# Minibinder variants against an Actinomycetes NERD domain-containing protein

The target is a NERD domain-containing protein from Actinomycetes, or possibly one domain of it.

Target sequence: MERRKHYWNGRWGRLARMDILVFEDAGTWVVEARDGGADGKSRWFELPDEDHALDCVRDLITLSKIDGWREL

Starting minibinder, 92 residues: GAEEENLSPEERKELEKDFKERLAFYVEFFEKAKGKKSASVVKYEAEKIAVNYLPRLPDVDPRYKVLTNKIINAKGGELPTAVKELKELLEQ

In silico complex, binder last:
Amino acid sequence: MERRKHYWNGRWGRLARMDILVFEDAGTWVVEARDGGADGKSRWFELPDEDHALDCVRDLITLSKIDGWREL
Amino acid sequence: GAEEENLSPEERKELEKDFKERLAFYVEFFEKAKGKKSASVVKYEAEKIAVNYLPRLPDVDPRYKVLTNKIINAKGGELPTAVKELKELLEQ
Repeated sequence: MERRKHYWNGRWGRLARMDILVFEDAGTWVVEARDGGADGKSRWFELPDEDHALDCVRDLITLSKIDGWREL
Repeated sequence: GAEEENLSPEERKELEKDFKERLAFYVEFFEKAKGKKSASVVKYEAEKIAVNYLPRLPDVDPRYKVLTNKIINAKGGELPTAVKELKELLEQ
């Protein structure tokens, strides 16, 4: 599994930090929404291609209503 | 804001306002998508809103907890109906 992209909402701490990671493995694309940093909770979304994965990222960012997202 | 459920009346009123505004935005997002978005993303966001707000709003209309749970657990065509019910509650 290869990490392709990593977004961070610019906030710190278990209650405020959110990360979104994009992976690709043998043609399957996966988006991980992680709440609370490395020890936090994750939700995984499987997508058929890169365009769908990036749409998923945009939706997650939009629905968060958080400014300050940045690519790491 | 660091106290869990020891908000002043003014802080609780603002938190409830933020909660309802966040749900209104969620409903609008869902309606504008017209079924073109993954149910998993939509359910994930409903769960986050509920988890982040409801423990600090014990006196808010209990229908908010019922409807967010209905959204989170929706199967098949249940999701649009549950979101519509949430919209109607917000409009009261």

However reasonable they look, the structures and binding effects described here are all computed, and none is measured.

## The two binder helices and the surfaces they face

The first step is F29I, in binder helix 1, where the phenylalanine lies against D59, T62 and L63 of a target helix. Predicted binding is much weaker than for the starting design, which remains the baseline. The variant cannot be placed reliably on the target, so we can only infer that isoleucine, with these neighbours, is a poor substitute for the broad ring.

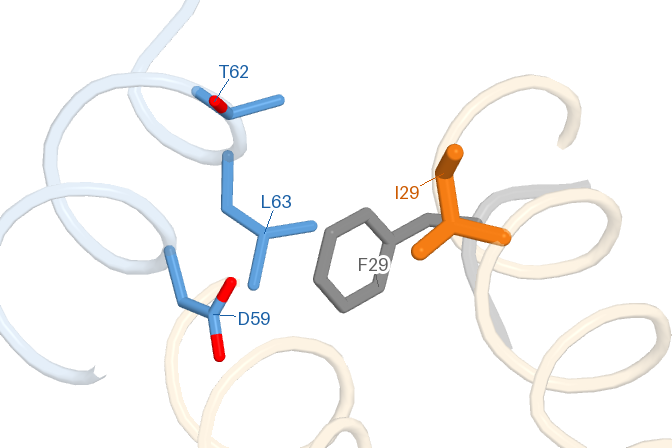
F29I overlaid on the baseline pose, with the old side chain in gray, the new one in orange and target D59, T62 and L63 in blue. These views use one predicted model apiece and draw its polar contacts as dashes; the text goes by what most predictions agree on, which may be fewer bonds.

In binder helix 2, E45M replaces a glutamate that rests on target L63. The result is far weaker predicted binding, with no dependable pose. Methionine would seem a natural partner for leucine, so that contact does not explain the loss.

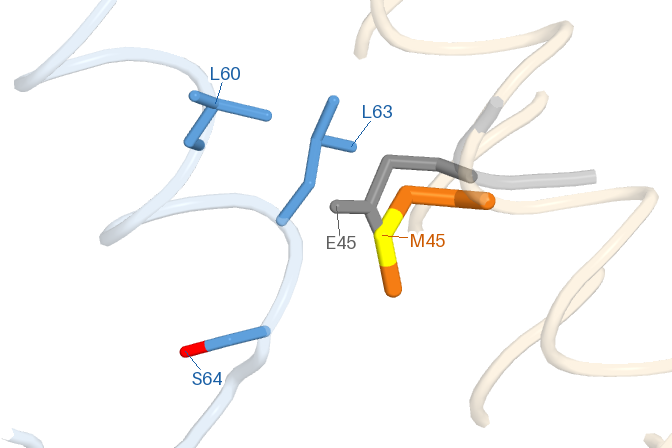
E45M on the baseline pose, beside target L60, L63 and S64.

The next step pairs F25W with V41K. Binder F25 touches target T62 and K65, while V41 meets F45 on a target strand. Predicted binding weakens sharply, and the arrangement of the complex becomes uncertain. Tryptophan may be too bulky, or lysine may bring charge into a nonpolar contact.

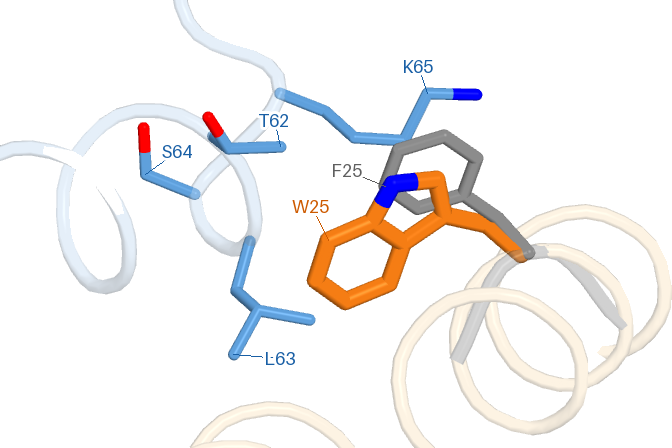
F25W on the baseline pose, with target T62, L63, S64 and K65.

S40L and Y44E both alter helix 2. S40 touches target F45, and Y44 spreads across target M18, A33, R43, F45 and L60 while hydrogen-bonding to D35. Together they make predicted binding much weaker, leaving no trustworthy pose. I suspect the exchange of a large ring for a negative charge near target D35, though the leucine could contribute.

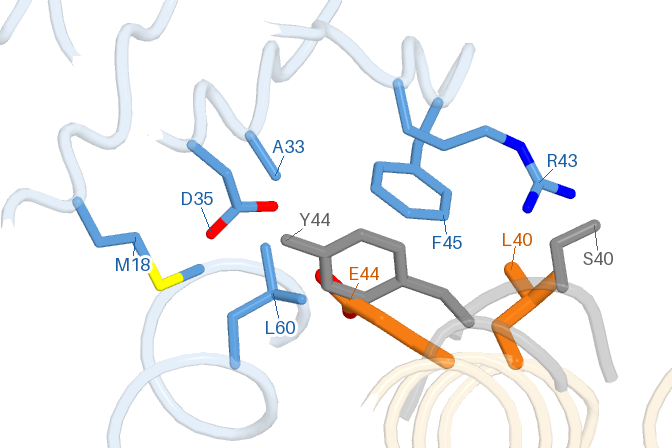
Y44E and S40L on the baseline pose, among target M18, A33, D35, R43, F45 and L60.

Back in helix 1, Y26A and F29A trim two rings: Y26 only grazes target L63, whereas F29 covers D59, T62 and L63. Binding is predicted to be far weaker, and the binder finds no clear position. Two methyl groups probably leave too little surface against the target helix.

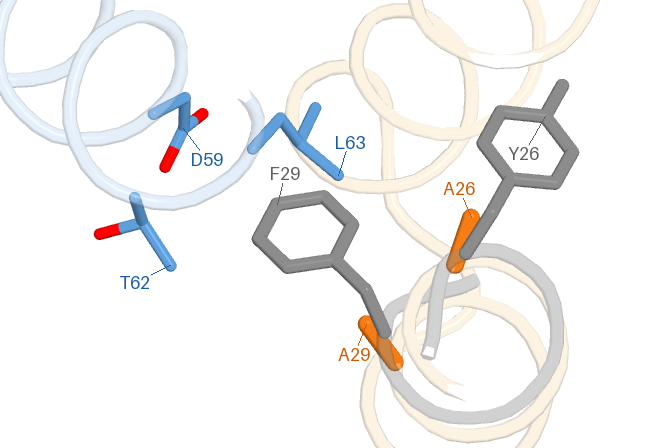
F29A and Y26A on the baseline pose, opposite target D59, T62 and L63.

F25M with F29Y changes the two binder phenylalanines that share target T62, the first also reaching K65 and the second D59 and L63. Here too predicted binding is much weaker. Without a reliable structure, I cannot tell whether the flexible methionine, the added hydroxyl or both are responsible.

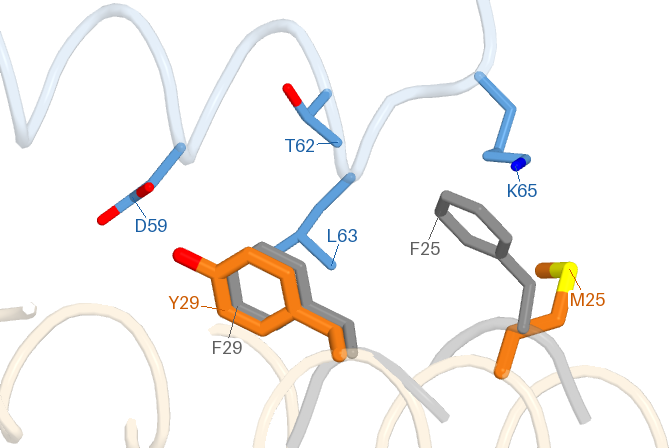
F29Y and F25M near target D59, T62, L63 and K65.

F25L and Y44F take one residue from each binder helix. F25 leans on target T62 and K65, and Y44 combines its broad packing with a hydrogen bond to target D35. The pair gives far weaker predicted binding and an unresolved placement. Phenylalanine lacks the hydroxyl for that bond, a plausible cost, but losing the ring at 25 may matter as much.

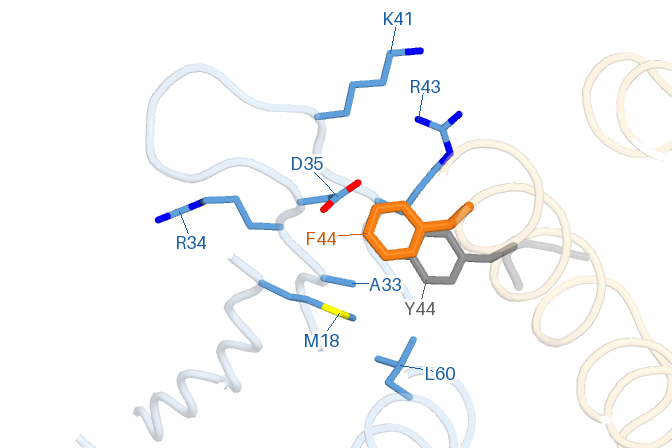
Y44F with target residues including M18, A33, D35, R43 and L60.

## Around the target aspartates D59 and D35

K37L replaces a binder loop lysine that forms a salt bridge with target D59, and the accompanying E45D shortens the glutamate lying on target L63. Predicted binding is weaker than the baseline's. No convincing pose emerges, so the cost could lie in the missing charge pair, the shorter reach of aspartate or their combination.

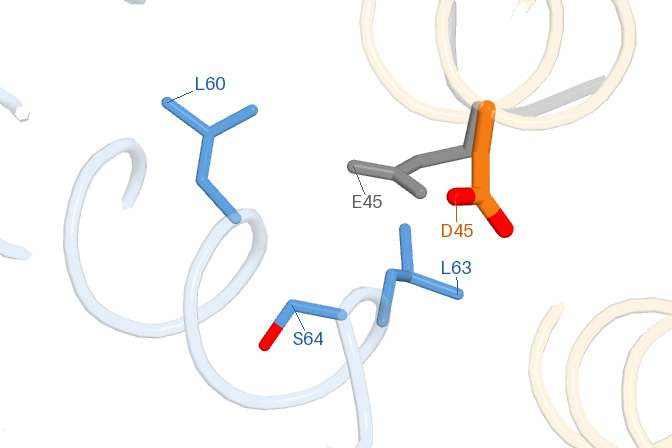
E45D on the baseline pose, next to target L60, L63 and S64.

Y44M alone exchanges the binder tyrosine that spans the target strands and L60 and bonds to D35. This makes predicted binding much weaker, with no settled pose. The loss here belongs to position 44, and it suggests that a flexible hydrophobic chain cannot stand in for a flat ring with a polar tip.

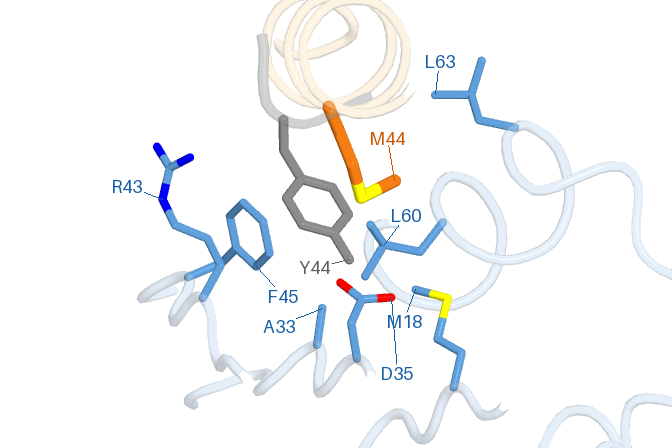
Y44M on the baseline pose, amid target residues including M18, D35, R43, F45 and L60.

One turn along helix 2, K48M replaces a lysine that lies against target D35 and pairs with its charge. The variant has weaker predicted binding and cannot be positioned with confidence. Methionine keeps much of lysine's length, which points to the charged amino group as the useful part.

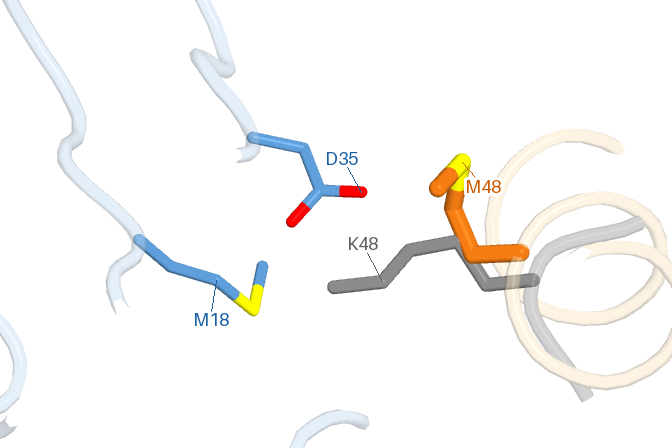
K48M beside target M18 and D35.

R22A and K37R come together. Binder R22 hydrogen-bonds to the backbone of target L63 and rests on K65, while K37 pairs with target D59. Predicted binding becomes far weaker, and the pose is uncertain. Arginine at 37 could in principle keep the salt bridge, so I lean toward the loss of R22 as the cause, although nothing isolates it.

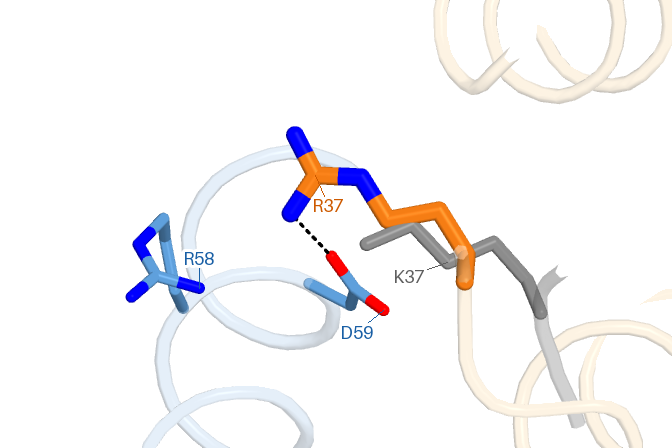
K37R near target R58 and D59.

K48Y puts an aromatic ring in place of the binder lysine paired with target D35. Much weaker predicted binding follows, without a credible pose. Like methionine, tyrosine gives up the charge, and its rigid bulk may account for the heavier penalty.

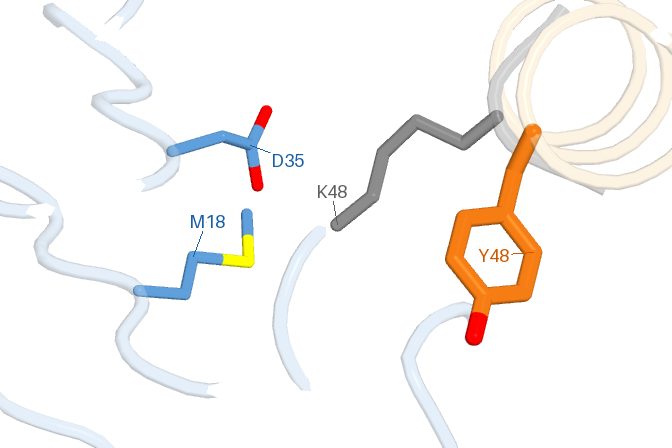
K48Y on the baseline pose, with target M18 and D35.

## In and beside the helical binding face

F30V changes a helix 1 residue that has no consistent contact with the target. Predicted binding is stronger, and the replacement is carried into the baseline. Valine makes no lasting target contact either, so the contacts do not explain the gain. A shift in the binder's own packing is one possibility.

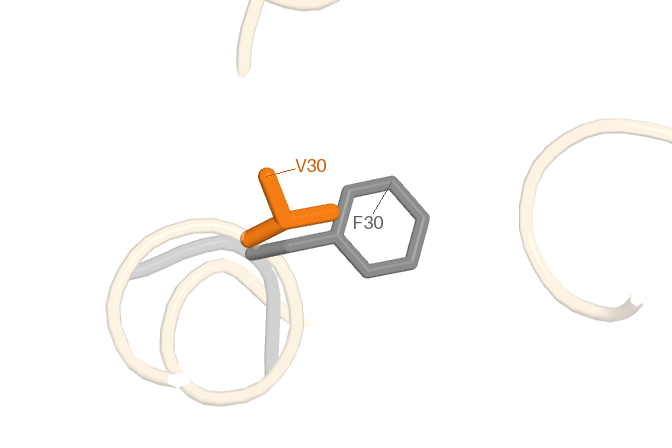
F30V, with no target residue near enough to be drawn.

On this new baseline, E45I and K48H replace the binder glutamate on target L63 and the lysine bridging to target D35. The predicted binding is far weaker, with no reliable placement. Histidine is shorter than lysine and mostly neutral, so it probably serves D35 poorly, and isoleucine may add a penalty, as methionine did at 45.

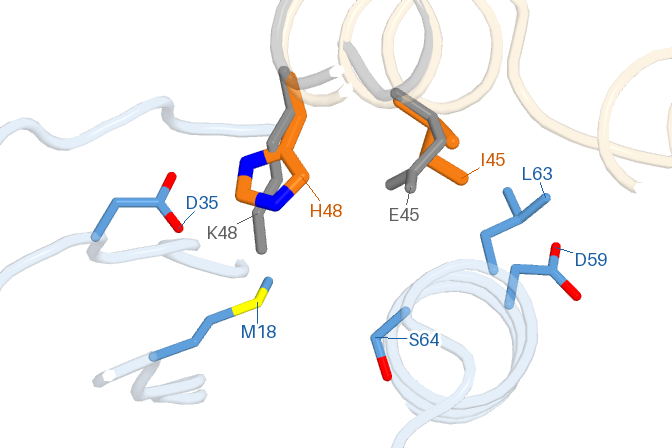
K48H and E45I on the baseline pose, with target M18, D35, D59, L63 and S64.

E47I replaces a helix 2 glutamate that, in the current baseline, makes a salt bridge with target R43. Predicted binding weakens greatly and the complex is poorly defined. Losing the charge pair is the simplest reading, though a branched hydrophobic residue may also sit badly at this point on the helix.

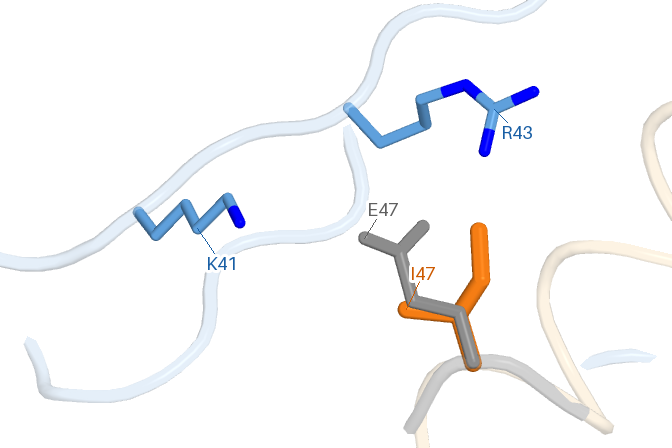
E47I on the baseline pose, near target K41 and R43.

With E45L, the binder glutamate against target L63 becomes a leucine. Again binding is predicted to be much weaker, and there is no firm pose. Leucine and methionine both suit helices, yet each fails here alone, suggesting that the glutamate's charge or polarity does something its packing contact does not reveal.

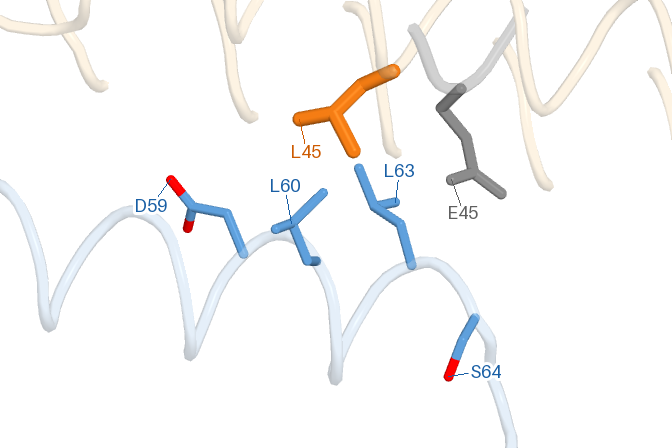
E45L alongside target D59, L60, L63 and S64.

F25D and Y44I remove two binder rings, one lying on target T62 and K65, the other covering the strands and bonding to target D35. The outcome is far weaker predicted binding, with no dependable structure. Isoleucine offers neither the flat face nor the hydroxyl of tyrosine, and aspartate probably packs poorly at 25, but their shares cannot be separated.

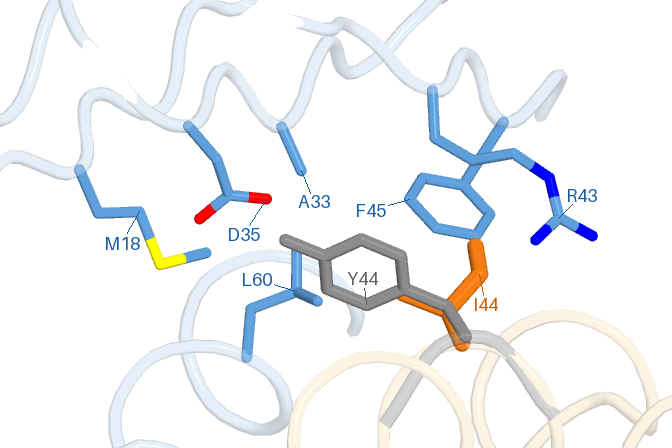
Y44I on the baseline pose, among target M18, A33, D35, R43, F45 and L60.

## The binder loop and the target helix

F29T and K37L change two binder residues that meet at target D59. F29 touches it along with T62 and L63, and K37 forms a salt bridge to it. Predicted binding is much stronger, and both replacements join F30V in the baseline.

T29 now touches only target L63, while L37 lies on both D59 and L63. Elsewhere in the binder, Y26 settles against target L63, V41 reaches D59 and the S38 backbone hydrogen-bonds to D59, although F25 loses touch with target T62. The smaller residue at 29 may let its neighbours close around L63, with leucine supplying nonpolar surface and the loop backbone giving D59 a new polar partner. That would fit the earlier losses at 29, all of which kept K37. Still, K37L lost ground when paired with E45D, and F30V is now present, so neither replacement can take the credit alone.

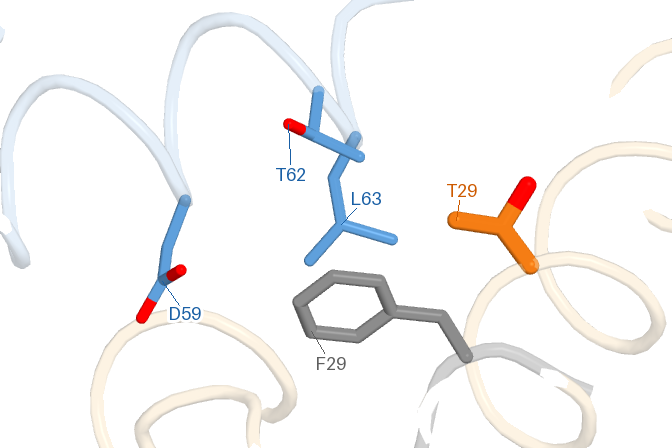
F29T facing target D59, T62 and L63.

L37H and K48Q replace the binder leucine on target D59 and L63 and the lysine paired with target D35. Predicted binding comes out far weaker, so the baseline stands. H37 touches the same residues as the leucine, and Q48 makes a hydrogen bond to D35 in place of the salt bridge. Binder Y26 loses its contact with target L63, and Y44 its hydrogen bond to D35. Both areas appear to loosen, perhaps because histidine is too polar beside L63 and neutral glutamate holds D35 less firmly.

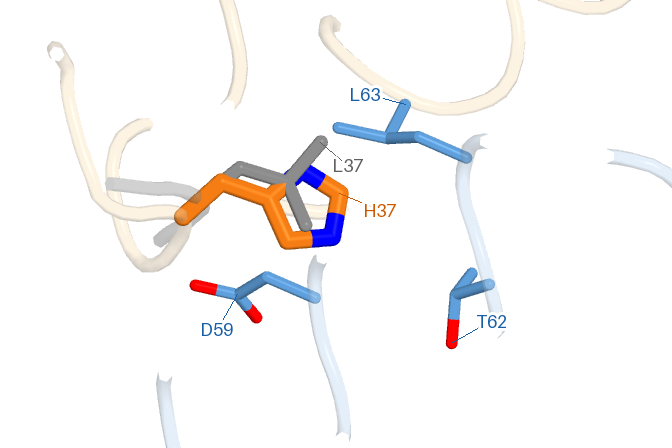
L37H with target D59, T62 and L63.

## The whole interface

The best design overall carries F29T, F30V and K37L. Its predicted binding is much stronger than the start's, and its interface is modelled with confidence.

Final sequence: GAEEENLSPEERKELEKDFKERLAFYVETVEKAKGKLSASVVKYEAEKIAVNYLPRLPDVDPRYKVLTNKIINAKGGELPTAVKELKELLEQ

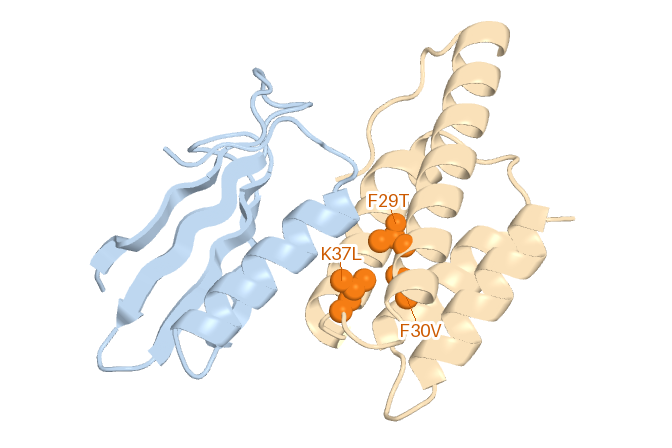
The whole final complex, with the target in pale blue, the binder in pale orange and side chains that differ from the start as orange spheres.

On the target's strands, the predictions favor a tyrosine at binder position 44, its ring covering target M18, A33, R43, F45 and the nearby helical L60, and its hydroxyl available to D35. A lysine at 48 gives D35 a positive partner, while the small binder residues S40 and V41 lie against target F45. Glutamate is preferred to isoleucine at 47, although its salt bridge to target R43 is not among the final contacts.

On the target's helix, they favor surrounding L63 with binder F25, Y26, T29, L37 and E45, with R22 bonding to its backbone. The best arrangement combines a small threonine at 29 with a nonpolar leucine at 37 and lets the loop backbone bond to target D59. Just outside the interface, valine does better than phenylalanine at binder position 30.

The predictions argue against replacing binder Y44, removing the charge at 48 or making 45 hydrophobic simply because it touches a leucine. R22 and F25 also look worth keeping, with less certainty, since they were only ever replaced alongside another residue.